The starting design was a 64-residue minibinder that rested mainly by its third helix on an acidic face of a nucleotidyltransferase from Betaproteobacteria.

Target sequence: MAHDRETIAAVAARIIVESELTDWSLARRKAVAELGLSAHGAPLPSDETIIAEIKTYHALYGGDDWARQLRAQREAALEAMIELVRFDPLLTGPVAEGWAHAGSEIRIELMPESGKDVEYALLNLDIEFTPTQANDGTELYQILDSDWPMRLVVRAPGRAPDSRHKTRLTGKMLEQLLRENSPLGRVAPLIG

Starting binder: MKLTVDQVKALVKSDLSPEQIRALMEYIYENMGGRNSAAARRYLFRLRKKLAELEGTPPPRPAR

Modelled complex:
Amino acid sequence: MAHDRETIAAVAARIIVESELTDWSLARRKAVAELGLSAHGAPLPSDETIIAEIKTYHALYGGDDWARQLRAQREAALEAMIELVRFDPLLTGPVAEGWAHAGSEIRIELMPESGKDVEYALLNLDIEFTPTQANDGTELYQILDSDWPMRLVVRAPGRAPDSRHKTRLTGKMLEQLLRENSPLGRVAPLIG
Amino acid sequence: MKLTVDQVKALVKSDLSPEQIRALMEYIYENMGGRNSAAARRYLFRLRKKLAELEGTPPPRPAR
């Protein structure tokens, strides 16, 4: 019986959401094992296919709890972006794109004139963090005192945005999005 | 409001009993909003972690 990439993606999406898993290589391997397929021969789904299945999963099973979680993540992101407004912050990743689960990382791109400016600002704001670096040398700050996983991504001046992240929200765009979906201003037919 | 943000920060960093931690968390929840909301979230996170460590329980996920 053929198990195609879409079947593996649907199982991986369920595992990712239900286990709050961030390691998608592991999620794919768990999905393959659950389906009884060979670890060495299974056709593996793309990230885009898994994301589509995560969106389907949330639409079918997420309900009000998921909507509240996404809103809480977006509110936390907006507050951080307001504190860091001098760095022209942009929200990206699953929280911006609207498919985050509770373990999904809030990702905020910052555009300082100098990478040290971000570190100084975090220290002045009394924010706990660990500096790290992506494989391509991009400076990252993992935030340690947030209820939601949060990472700051430092973009060097003049560098092109990372094409892997299709959605970028300014603070104003995020504020508008939250206002349109506010419980006080909520329209019953609008979801999330 | 009786406490400044700097006074709250100092209390968060001090040696507090579980009862004092709960009282401070209630104060922060009721009194720190607006421009202080991000700091309030960080202080509540730190206090929940301290409380869990003192009582040997994992901290609860925050309310949405």

The binder's helix 3 presented Arg41 and Arg42 to the target's helical Glu79 and Glu83, and Arg46 and Arg48 to acidic loops at 126–128 and 145–147. From helix 1, Lys9 and Lys13 reached target Asp126. All structures and effects on binding described here were computed by prediction, and none was measured. Each round altered the parent sequence, meaning the best design up to then.

In round 1, Phe45→Asn was predicted to impair binding. The binder's ring had lain against the target loop of Asp145, Ser146 and Asp147, and the variant had no reliable pose. A small amide probably covered too little of that loop.

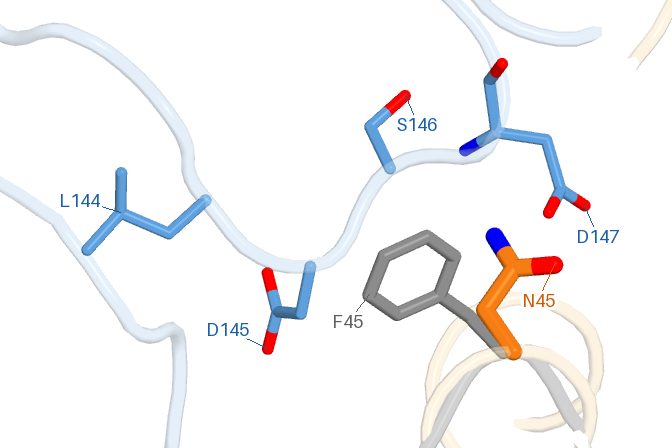
Phe45→Asn, overlaid on the parent pose near target Asp145–Asp147, with the old side chain gray, the new one orange and target residues blue. Only one of the repeated predictions is pictured each time, with dashes for its possible hydrogen bonds; the text goes by what most predictions agree on, which may be fewer bonds.

Round 2 combined Asn36→Pro with Phe45→Trp, and the predicted effect was negative. Binder Asn36, in the loop before helix 3, had made no stable contact. Proline restricts the backbone and tryptophan adds bulk, but without a dependable pose neither could be singled out.

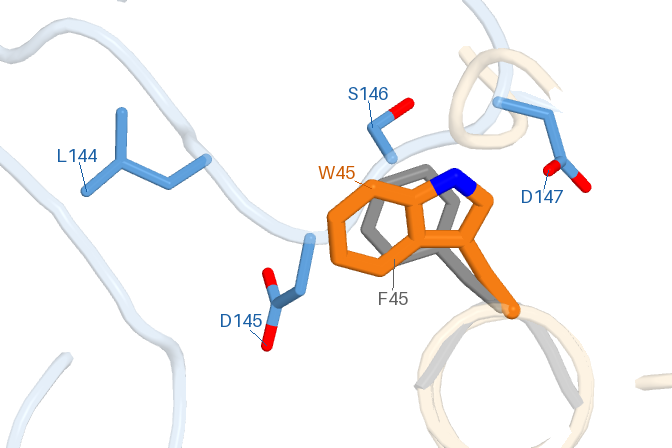
Phe45→Trp, overlaid on the parent pose beside target Leu144–Asp147.

Arg41→His and Arg42→Val, in round 3, gave an expected weaker binder. Arg41 had paired with target Glu79, while Arg42 had paired with Glu83 and hydrogen-bonded to the Leu125 backbone. The variant could not be placed confidently, plausibly because both replacements lacked arginine's reach and full positive charge.

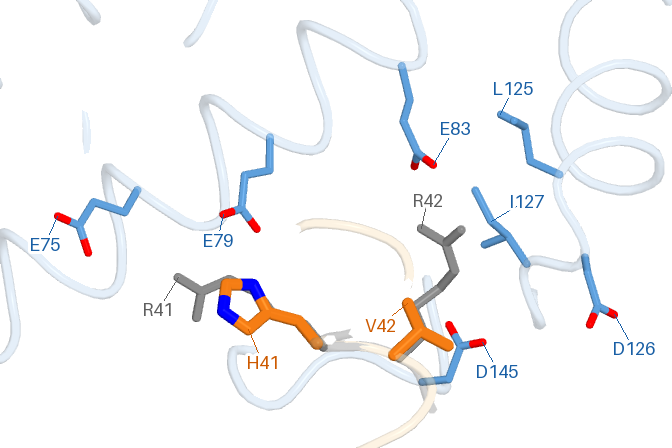
Arg41→His and Arg42→Val, overlaid on the parent pose near target Glu79, Glu83 and Leu125.

For Tyr43→Phe in round 4, the predicted effect was negative. This helix 3 tyrosine had only grazed target Asp126, yet removing its hydroxyl left the pose uncertain. So slight a contact did not readily explain the result.

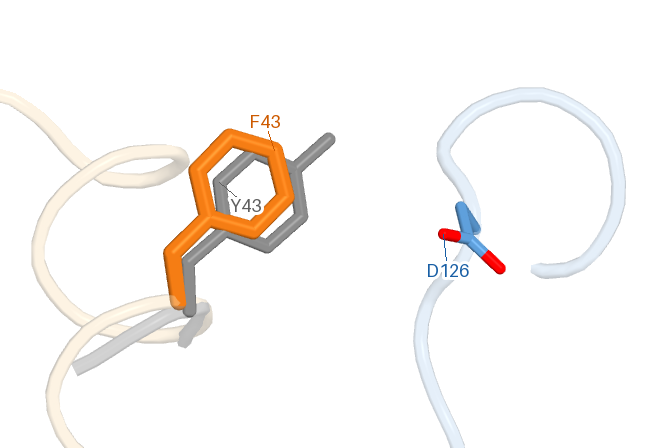
Tyr43→Phe, overlaid on the parent pose beside target Asp126.

Round 5 tested Ala38→Thr, which was predicted to impair binding. The alanine, early in helix 3, had sat against target Glu79 and Glu83, and no trustworthy pose remained. Threonine's branched, polar side chain may have suited neither the helix nor that surface.

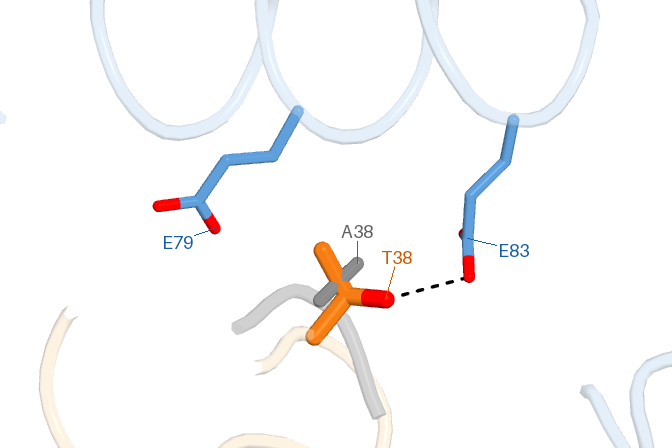
Ala38→Thr beside target Glu79 and Glu83.

With Ser37→Asn and Arg48→Glu, the round 6 variant was expected to be a weaker binder. Ser37 had brushed target Glu79, and Arg48 had formed a salt bridge with Asp147. The placement became unreliable; repulsion between like charges was a plausible cause, although the substitutions were not separated.

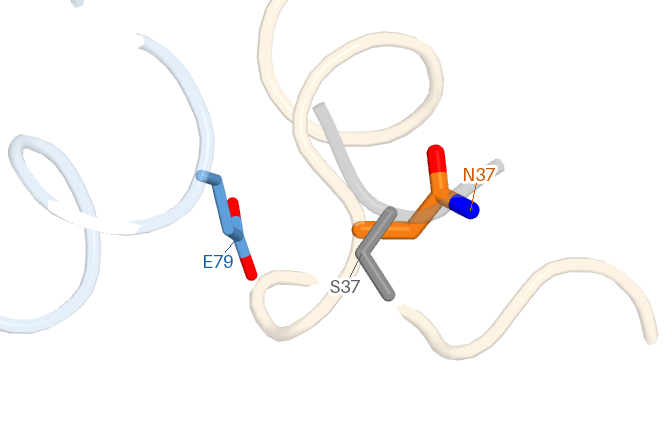
Ser37→Asn, overlaid on the parent pose beside target Glu79.

Round 7 paired Ser37→His with Phe45→Arg, and the predicted effect was negative. The marginal contact of Ser37 and the ring packing of Phe45 gave way to an unresolved pose. Extra positive charge was therefore no guarantee, even beside target aspartates. The starting design remained the parent sequence.

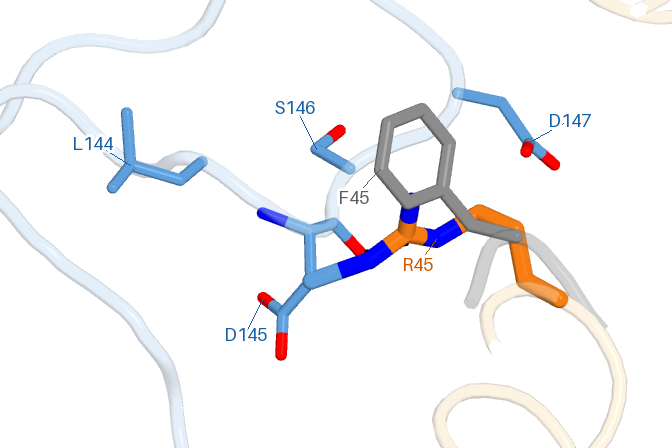
Phe45→Arg beside target Leu144–Asp147.

Lys13→Glu and Arg64→Phe, in round 8, left predicted binding about the same. The binder adopted a different pose, and position 13 lost its salt bridge to target Asp126. The terminal residue, previously almost out of contact, now lay against target Ala80, Glu83, Leu84, Ile127, Ile143 and Met150. Burial on this largely nonpolar patch may have offset the lost charge pair. Neither substitution was kept.

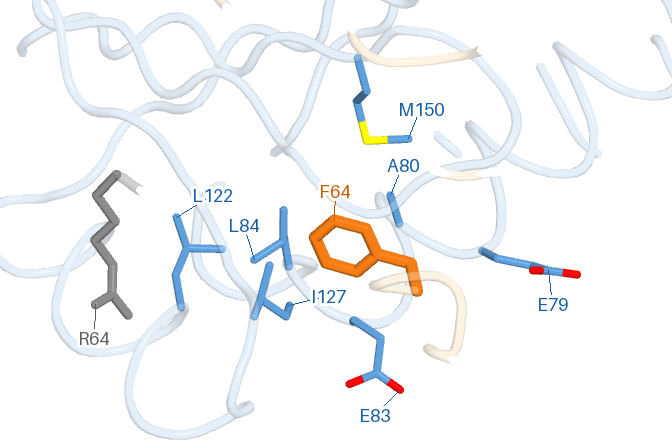
Arg64→Phe near target Ala80, Leu84, Ile127 and Met150, with the parent overlaid on the new pose.

In round 9, Ala38→Phe with Arg64→Met was predicted to improve binding greatly. Phe38 retained alanine's contacts with target Glu79 and Glu83 and extended to Ala80, Ile127 and Met150, much of the patch that Phe64 had found. Met64 made no lasting contact, so the ring was the likelier contributor, though it was not tested alone.

The binder's arginines also rearranged. Arg41 gained a salt bridge to target Asp147 as Arg48 lost its own, and Arg42 gave up Glu83 while gaining a hydrogen bond to the Asp126 backbone. This variant became the parent sequence.

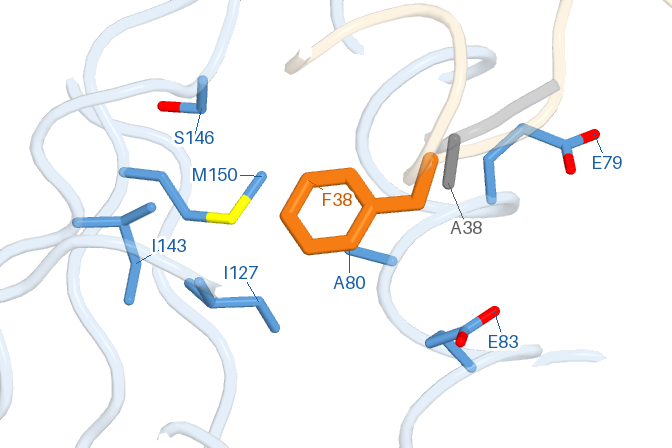
Ala38→Phe among target Glu79, Ala80, Glu83, Ile127 and Met150.

Round 10 introduced Arg42→Val and Met64→Gln, giving an expected weaker binder. Arg42 had bonded to the backbone of target Leu125 and Asp126 and paired with Asp145, whereas valine only touched Ile127. Position 64 stayed free of steady contact. The pose shifted, and new interactions, including binder Lys49 with target Asp145, apparently failed to compensate.

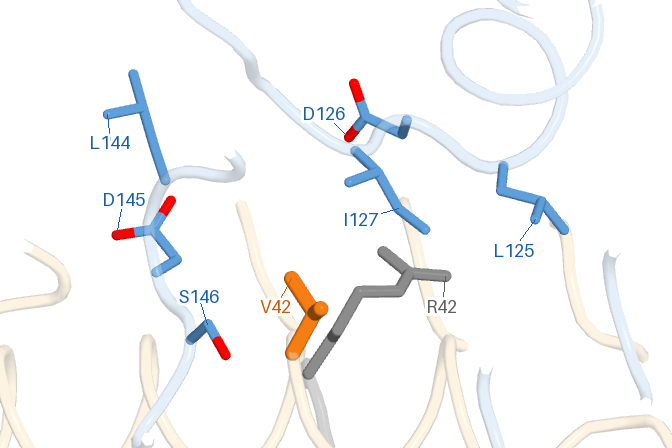
Arg42→Val near target Leu125–Ile127 and Asp145.

The predicted effect of Arg46→Asn with Pro62→His, in round 11, was negative. Arg46 had bridged both target loops through Asp126, Glu128 and Asp145, but asparagine scarcely reached Asp145. Binder Arg42 and Tyr43 also lost hydrogen bonds. In the binder's tail, His62 kept proline's contacts with target Asp147 and Trp148 and added Pro149, so the missing arginine seemed the more probable cause.

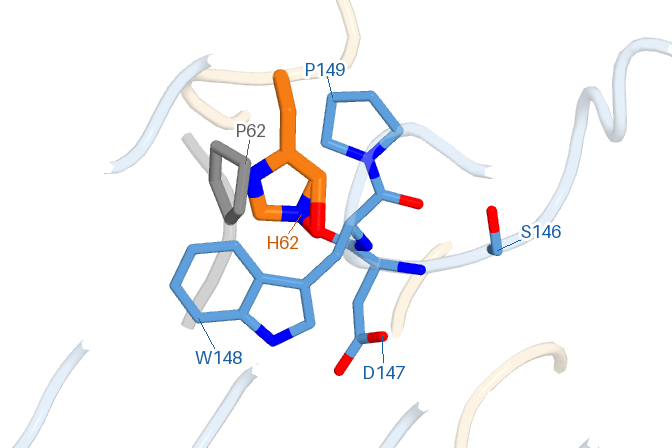
Pro62→His beside target Asp147–Pro149, with the parent overlaid on the new pose.

Round 12 tried Phe45→Trp alone, and it was predicted to improve binding. Tryptophan lay on the same target residues, Asp145 through Asp147, and its broader ring presumably covered them better, even as binder Arg61 lost a salt bridge to target Glu20. The contrast with round 2 could have reflected either the proline there or the different parent. Trp45 was carried forward.

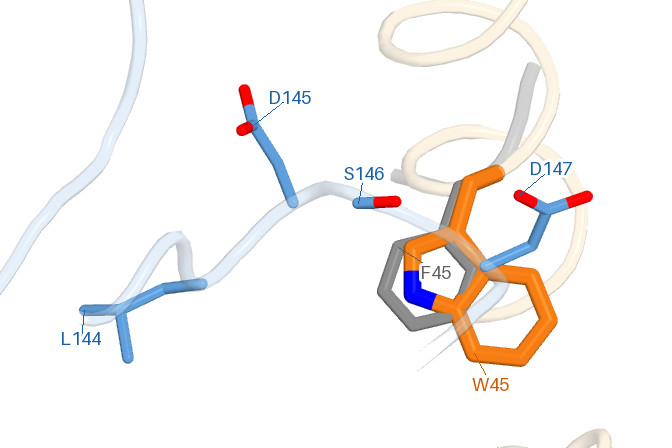
Phe45→Trp against target Leu144–Asp147.

Phe38→Tyr, in round 13, was predicted to impair binding. Tyrosine kept the ring's contacts and added target Glu83, while binder Trp45 gained a hydrogen bond to the target's Ser146 backbone and Arg61 recovered Glu20. More contacts thus did not mean a better design. A hydroxyl may have been costly to bury beside target Ile127 and Met150.

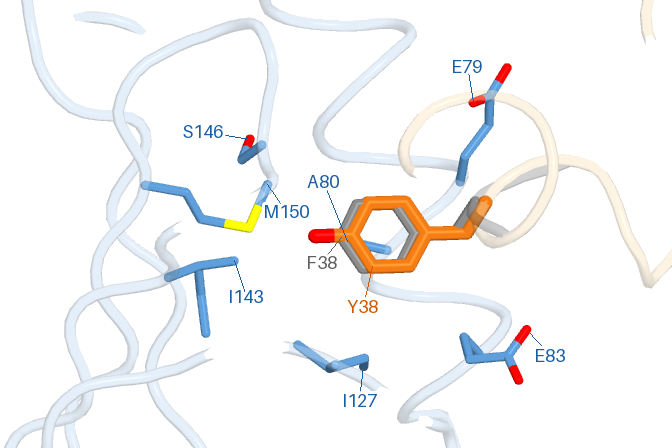
Phe38→Tyr among target Ala80, Glu83, Ile127 and Met150.

Lys13→Phe and Gly34→Thr made the round 14 variant a much weaker binder in prediction. Lys13 had paired with target Asp126, while Gly34, in a binder loop, had no regular partner. No credible pose emerged. Lost charge or lost loop flexibility could have contributed, and round 8 cautioned against blaming the lysine alone.

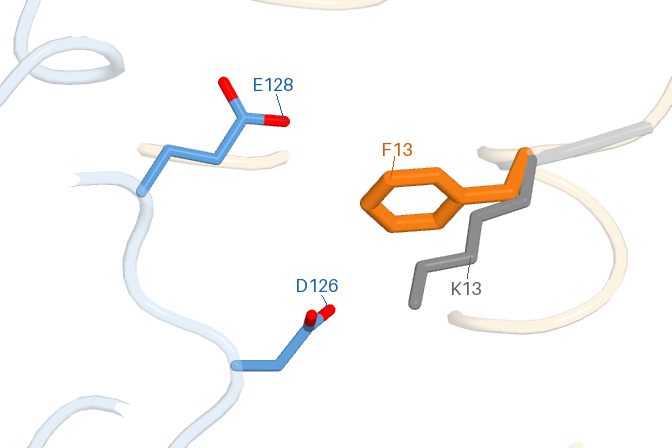
Lys13→Phe, overlaid on the parent pose near target Asp126 and Glu128.

In round 15, Gly34→Pro with Ala63→Gly had a negative predicted effect. Binder position 34 remained off the interface, position 63 still skimmed target Asp147 and Trp148, and Pro62 gained contact with target Pro149. These contacts did not explain the outcome, although altered backbone flexibility might have.

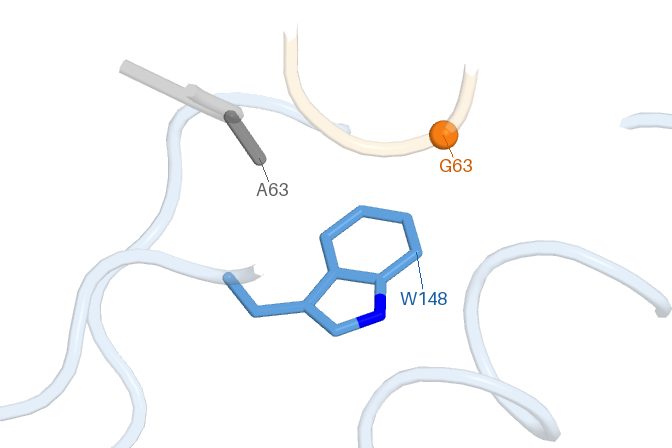
Ala63→Gly beside target Trp148, with the parent overlaid on the new pose.

The best design overall came from round 12 and carried Ala38→Phe, Phe45→Trp and Arg64→Met. It was expected to be a far stronger binder than the starting design, and its interface was modelled with confidence.

Final binder: MKLTVDQVKALVKSDLSPEQIRALMEYIYENMGGRNSFAARRYLWRLRKKLAELEGTPPPRPAM

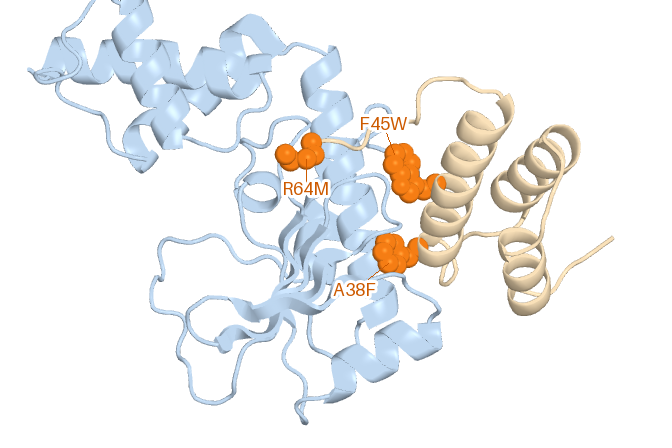
The whole final complex, with the target pale blue, the binder pale orange and the substituted side chains as orange spheres.

For this target, the predictions favored a helix bearing aromatic rings among long, positively charged side chains. Binder position 38 did best with phenylalanine on the patch of target Ala80, Ile127 and Met150, and position 45 with tryptophan across the target's Asp145–Asp147 loop. Arginines at 41, 42 and 46 engaged target Glu79, Asp126, Glu128, Asp145 and Asp147, as well as exposed backbone. Binder Lys9, Lys13 and Tyr43 added support at target Asp126.

The predictions disfavored hydroxyl-bearing residues at 38, asparagine at 45 and removal of the Tyr43 hydroxyl. On the weaker evidence of paired substitutions, they also argued against shortening the central arginines, placing arginine at 45 or glutamate at 48, and constraining the loop before helix 3.